Interviewer: The target is a PadR family transcriptional regulator from Hungatella.

Target sequence: MKYNKELLKGTTPMLVLTLLSTKDMYGYEIIKKMEEISNYSLSVKQGSLYPILHNLEEDGCLVAYWEETNSDRKKKFYHITDLGLKKLDYLINEWNHYSESIYSVINRKKIYD

Starting minibinder: MSISDLTNEDDIIAIEERVIAKLEREYPDDPLAKALIDFLKSAIADEMSEEEFFEIGDSPAFDELFTLFYAIADELLQ

Predicted structure:
């Protein structure tokens, strides 16, 4: 199922931080795990992933390091910091509040019929 | 405003398109600019396989391209 892009706008940093809160990953792992968990209903545009990771690193939410994988090539792994965990909590709470507000309006008819 | 202030994907893609245009106009013969242009065009147009895209983007070689990208993008957003 493909969602309207306007409904998903701005959610990518929250989703990336959520995945990195489970373990350190490099860019490809982040994308594949996001697709798996969402049953392939969510994805990140190729052109936006690395700018978003960079922005989170600049904000102090991620730290990066180089590590060789099975292919003997170095990959840039990201680790979520304590500041990143705090930002994640903030983003999730903001999303929950937003969702509650939307549902309050949608369900108002049922209450006041 | 800097690129680090952009959090949504459509705004990021839009600045990438502007970076391409600026590089083509101002640095037509620079090998690093050409490499960055080719990478960005392929990513935006979905012309690179996912495996090829991430092999480049997760590698040390990408850091040089990304440094150039950010320098140009921040200039455009001033």
């Amino acid at each position: 199922m493909k969602y309207n892009k306007e409904l998903l706008k701005g959610t990518t940093p929250m989703l990336v931080l959520t995945l990195l809160s489970t373990k350190d990953m490099y860019g490809y792992e982040i994308i594949k795990k996001m697709e798996e968990i969402s049953n392939y209903s969510l994805s990140v545009k190729q052109g936006s992933l690395y700018p978003i990771l960079h922005n989170l690193e600049e904000d102090g939410c991620l730290v990066a390091y180089w590590e060789e994988t099975n292919s003997d090539r170095k990959k840039k792994f990201y680790h979520i910091t304590d500041l990143g965990l705090k930002k994640l909590d903030y983003l999730i709470n903001e999303w929950n509040h937003y969702s509650e507000s939307i549902y309050s309006v949608i369900n108002r008819k049922k209450i006041y019929d | 405003m800097s690129i680090s202030d952009l959090t949504n994907e459509d705004d990021i893609i839009a600045i990438e398109e502007r970076v391409i245009a600026k590089l083509e106009r101002e640095y037509p013969d620079d090998p690093l600019a050409k490499a960055l242009i080719d990478f960005l065009k392929s990513a935006i147009a979905d012309e690179m396989s996912e495996e090829e895209f991430f092999e480049i983007g997760d590698s040390p070689a990408f850091d040089e391209l990304f440094t150039l990208f950010y320098a140009i993008a921040d200039e455009l957003l001033q």

Designer: All structures and binding effects here are predictions from modelled interfaces, not measurements.

Interviewer: The first candidate is I56->V + D58->N. Binder I56 has no steady target contact, while D58 touches target Y26, Y50 and K75 and hydrogen-bonds to Y50 and the backbone of G27, Y28 and K76.

Designer: It outperforms the start in silico and becomes the reference. V56 still makes no steady contact, while N58 lies against target W66 and hydrogen-bonds to K74's backbone. Binder A43 and D46 gain hydrogen bonds to target G47 and Q46. The benefit may come from this reseating.

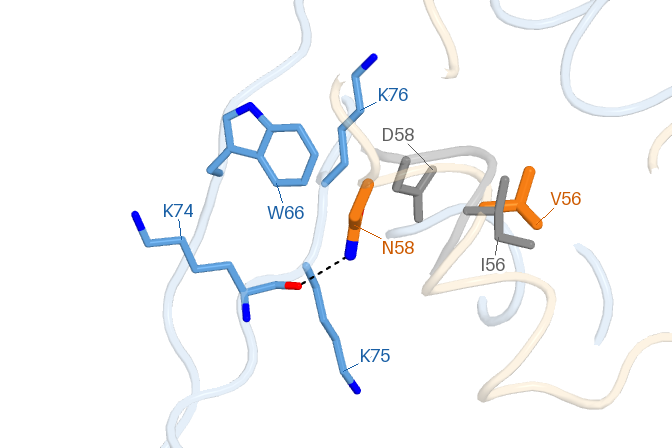
D58->N + I56->V near target W66 and K74, with the old binder overlaid on the new pose: old side chains gray, new ones orange, target residues blue. These views use one predicted model apiece and draw its polar contacts as dashes; the text goes by what most predictions agree on, which may be fewer bonds.

Interviewer: Next is D46->N + G57->F. In a binder loop, D46 hydrogen-bonds to target Q46's backbone; in helix 3, G57 only grazes target Y50 and W66.

Designer: This is expected to be a stronger binder, and both substitutions stay. N46 keeps the bond, and F57 rests against target Y50. Filling the space glycine leaves may help, though the two effects are not separated.

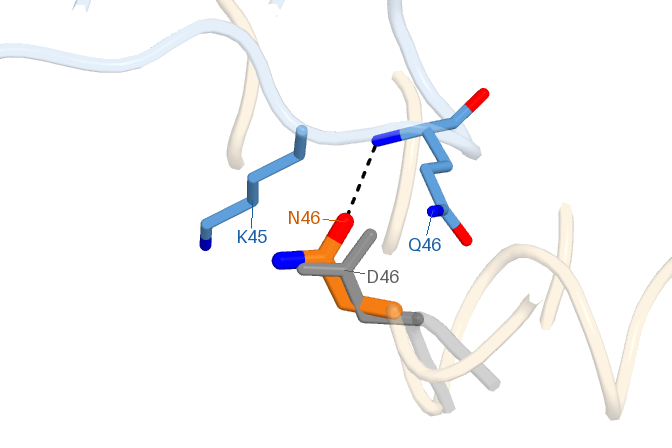
D46->N beside target K45 and Q46.

Interviewer: What about N46->H + E50->R? Binder N46 holds target Q46, and E50, in helix 3, hydrogen-bonds to target Y26 and touches Y28.

Designer: It falls far behind in the prediction, with no reliable binding arrangement. Arginine may be repelled by nearby target lysines, but histidine could also contribute.

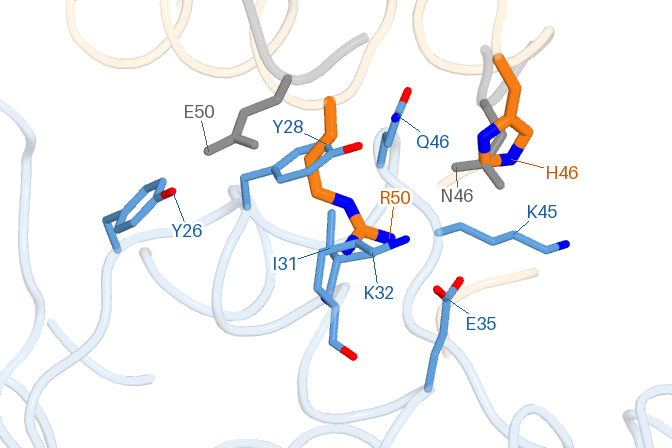
E50->R + N46->H overlaid on the earlier pose, near target Y26, Y28, K32 and Q46.

Interviewer: And E16->M + E51->R? Binder E16 sits against target G47, and E51 forms a salt bridge with target R73.

Designer: The candidate badly underperforms in silico, and its placement is uncertain. Turning an attractive charge pair into two arginines is a plausible cause.

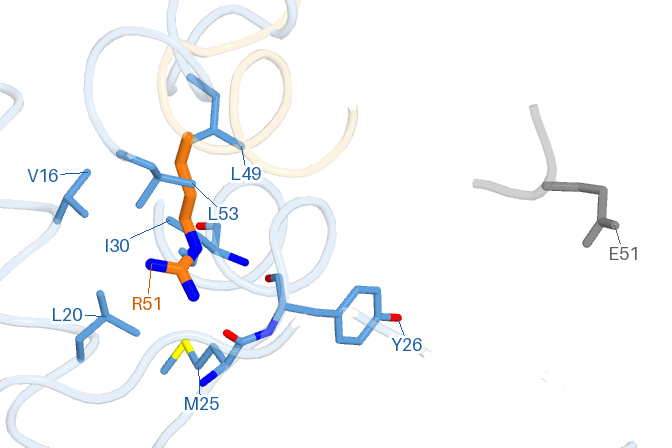
E51->R overlaid on the earlier pose, with target M25, Y26 and I30.

Interviewer: Take E50->R + F53->I. Binder E50 meets target Y26 and Y28, while F53 nestles among target G27, Y28, I31, Q46, L49 and Y50.

Designer: A much weaker binder is expected, again without a trustworthy complex. Isoleucine may fill that pocket less well than a flat ring, but E50->R could account for the loss alone.

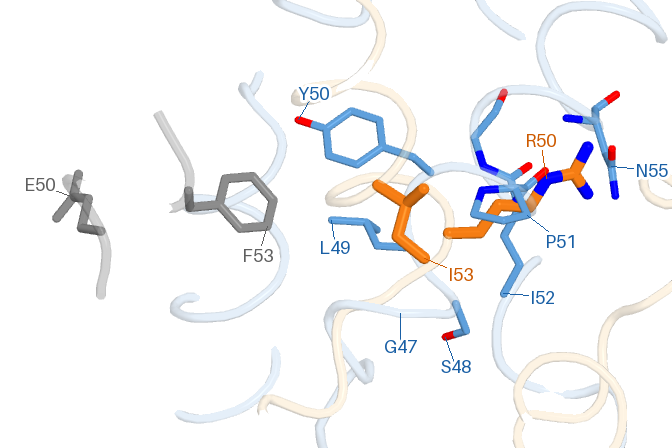
F53->I + E50->R overlaid on the earlier pose, with target L49, Y50 and P51.

Interviewer: How does I13->T + E47->Q fare? Binder I13, in helix 1, covers target G47, and E47's backbone hydrogen-bonds to target Q46.

Designer: It comes out behind in the prediction. Q47 keeps the backbone bond, but T13 merely brushes target K45 and S48. The smaller, polar threonine probably covers the surface at G47 less well.

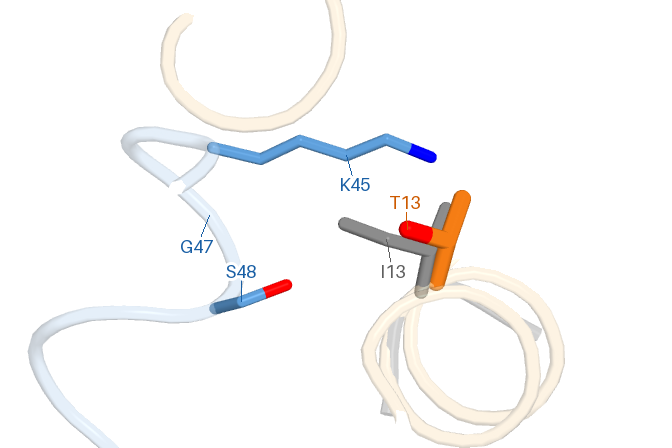
I13->T near target K45, G47 and S48.

Interviewer: Consider N58->D + Y70->F. Binder N58 contacts target W66 and K74; Y70, in helix 4, leans on target H54 and hydrogen-bonds to N55.

Designer: In silico it underperforms heavily, and no dependable pose emerges. Phenylalanine lacks tyrosine's hydrogen-bonding hydroxyl, and aspartate may undo the seating seen with N58. Either could be responsible.

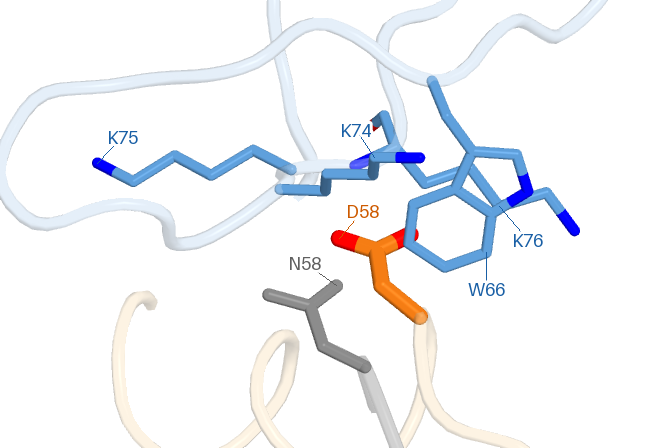
N58->D overlaid on the earlier pose, near target W66, K74, K75 and K76.

Interviewer: Now E9->K + I12->M, both in helix 1. Binder E9 hydrogen-bonds to target T12, S48 and K45's backbone; I12 fits against target S48, P51 and I52.

Designer: The prediction puts it far behind, with the docking unresolved. Lysine cannot accept hydrogen bonds as glutamate does and brings positive charge toward target K45, which may explain it. Flexible methionine might also fit less snugly.

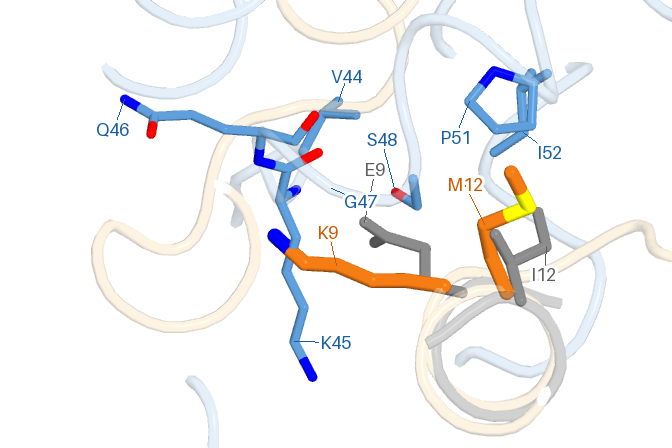
E9->K + I12->M overlaid on the earlier pose, near target K45, S48, P51 and I52.

Interviewer: What of N8->D + E9->Q? Binder N8, just before helix 1, touches target K9, and E9 bonds to target T12, K45 and S48.

Designer: This one outperforms the reference in silico and replaces it. D8 forms a salt bridge with target K9 and a hydrogen bond to G10's backbone, and binder D11 also pairs with K9. Q9 keeps glutamate's bonds and adds target S43's backbone. The acid seems well placed beside K9, while an amide can both donate and accept hydrogen bonds.

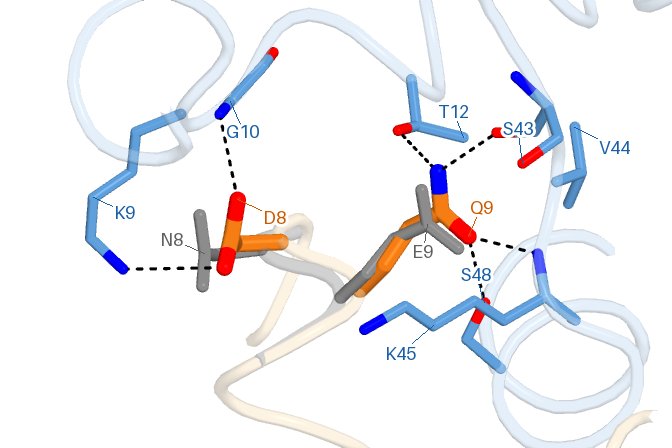
E9->Q + N8->D with target K9, G10, T12, S43, K45 and S48.

Interviewer: Then L6->S + F54->D. Binder L6 hydrogen-bonds through its backbone to target N55, and F54, in helix 3, lies along target R73 and K75.

Designer: They come out about level in the prediction, so the reference stays. D54 makes a salt bridge with target K75, but binder positions 3 and 6 lose their bonds to target N55, and binder E51 loses R73. Gains and losses may cancel.

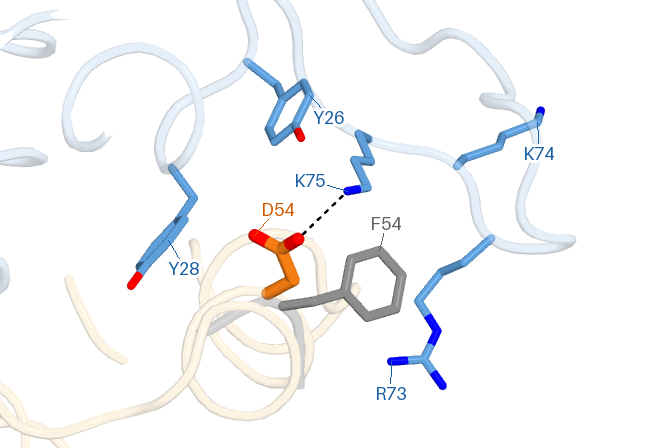
F54->D near target Y26, R73 and K75.

Interviewer: And F54->D + F57->Q? The binder's F54 lies along target R73 and K75, and its F57 against target Y50.

Designer: We expect a stronger binder, and it becomes the reference. D54 touches target Y26 and hydrogen-bonds to Y28's backbone. Q57 retains target Y50, reaches K76 and hydrogen-bonds to Y78. Binder F53 and V56 also add contacts with Y50. Polar groups with partners apparently suit this patch better than the two rings.

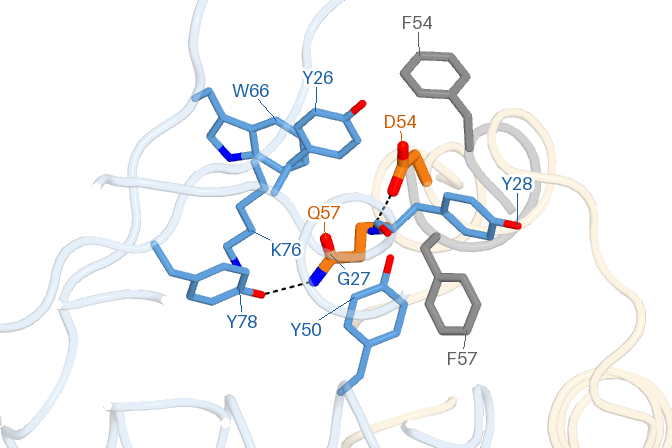
F54->D + F57->Q among target Y26, Y28, Y50, K76 and Y78.

Interviewer: Next, A43->Q + F66->M. Binder A43, in helix 2, shares a backbone hydrogen bond with target G47; F66, in helix 4, rests on target Y50, P51 and H54.

Designer: It underperforms in silico. Q43 adds a hydrogen bond to target Q46, but M66 finds no lasting contact, and binder F53 slips off target G27 and I31. Losing the aromatic contact probably outweighs the new bond.

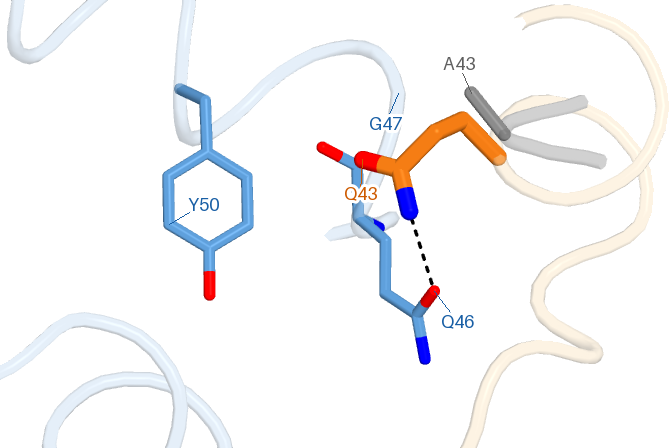
A43->Q beside target Q46, G47 and Y50.

Interviewer: What happens with E50->D + Q57->V? Binder E50 now engages target Y26, Y28 and K75; Q57 reaches target Y50, K76 and Y78.

Designer: That is expected to bind much more weakly. D50 keeps only target Y28, and V57 only Y50. Both seem too short for the former partners, and valine's side chain cannot hydrogen-bond.

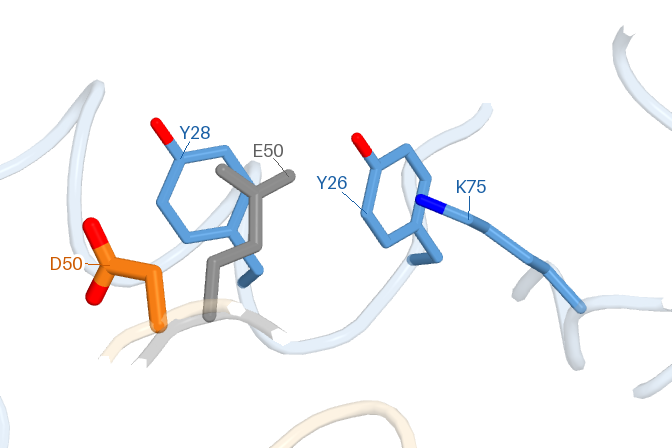
E50->D near target Y26, Y28 and K75.

Interviewer: How about Q9->N + E50->R? Binder Q9 bonds to target T12, S43, K45 and S48, and E50 to target Y26 and K75.

Designer: It comes out far behind in the prediction. N9 loses target T12 and V44, and binder D8 loses its bonds to target K9 and G10. R50 still bonds to target Y26 but cannot pair with K75. Shorter reach and reversed charge may both cost it.

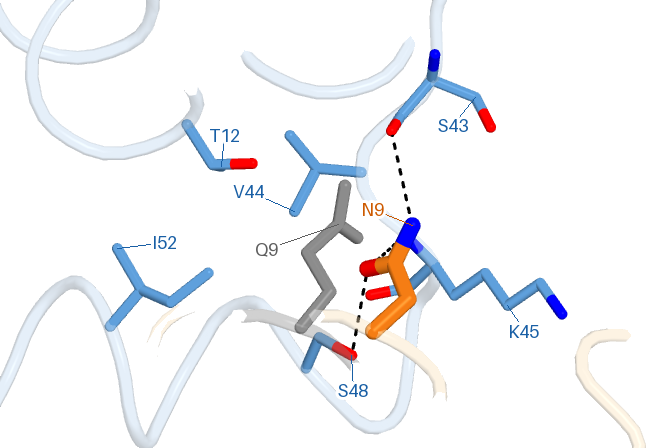
Q9->N with target T12, S43, V44, K45 and S48.

Interviewer: Consider D54->F + N58->D. Binder D54 bonds to target Y28's backbone; N58 touches target W66 and bonds to K74's backbone.

Designer: This underperforms by a wide margin in silico. F54 lies against target Y26, R73 and K75, while D58 gains a salt bridge with R73. Both backbone bonds disappear, as does binder Q57's bond to target Y78. Those bonds may matter more than an extra charge pair.

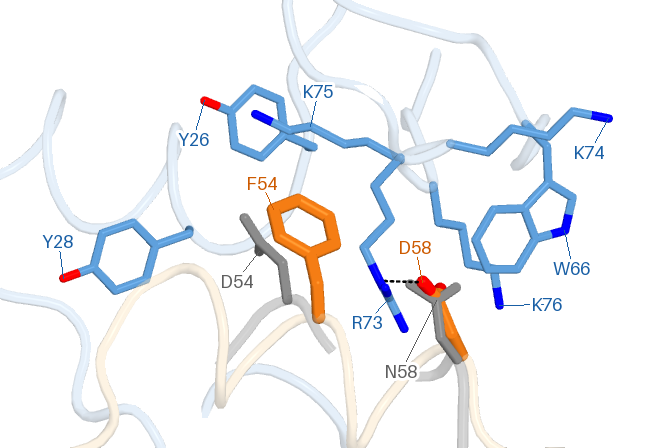
D54->F + N58->D among target Y26, Y28, W66, R73 and K74.

Interviewer: And E50->D + D54->F? Binder E50 contacts target Y26, Y28 and K75, and D54 contacts Y26 and Y28.

Designer: The prediction is a far weaker binder. D50 keeps the salt bridge to target K75 but loses Y26, and F54 shifts toward target R73, K74 and K75. Binder V56 leaves target Y50, and F66 leaves P51. Retaining the charge pair appears insufficient without the hydrogen bonds.

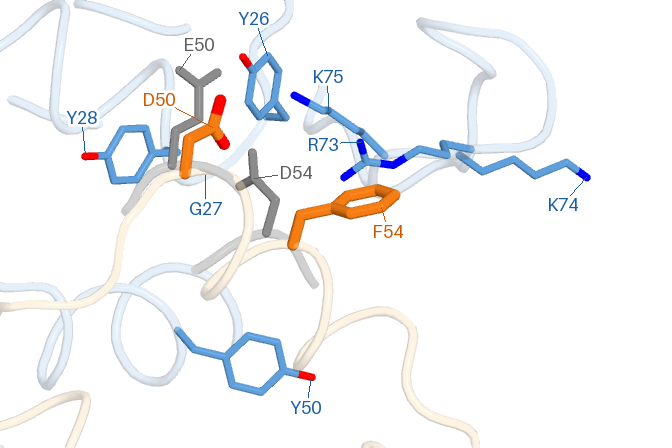
D54->F + E50->D near target Y26, Y28, R73 and K75.

Interviewer: Which design is best overall?

Designer: The reference reached with F54->D + F57->Q. Relative to the start, it carries N8->D + E9->Q + D46->N + F54->D + I56->V + G57->Q + D58->N and is expected to be a far stronger binder, with a confidently modelled interface.

Final sequence: MSISDLTDQDDIIAIEERVIAKLEREYPDDPLAKALIDFLKSAIANEMSEEEFDEVQNSPAFDELFTLFYAIADELLQ

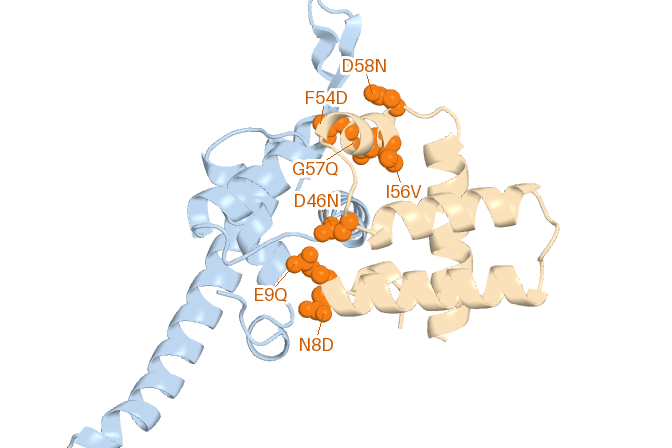
The final complex, target pale blue and binder pale orange, with side chains that differ from the start as orange spheres.

Interviewer: What does this target want from a binder?

Designer: Substitutions come in pairs, so individual preferences are inferences. The predictions favor a nonpolar core: binder F53 between target Y28, I31, L49 and Y50, F66 and Y70 around target H54, and I12 and I13 over the stretch from target G47 to I52.

Around that core, they favor acids at binder 8, 10 and 11 facing target K5, K9 and K45, and glutamine at 9 reaching target T12 and S48. In helix 3, they favor E50 spanning target Y26 and K75, D54 at Y28's backbone, Q57 reaching Y78, and neutral N58 beside W66.

They argue against positive charge at binder 9, 50 or 51, shorter side chains at 9, 13, 50 or 57, giving up the rings at 53 and 66, and returning to phenylalanine at 54 or aspartate at 58.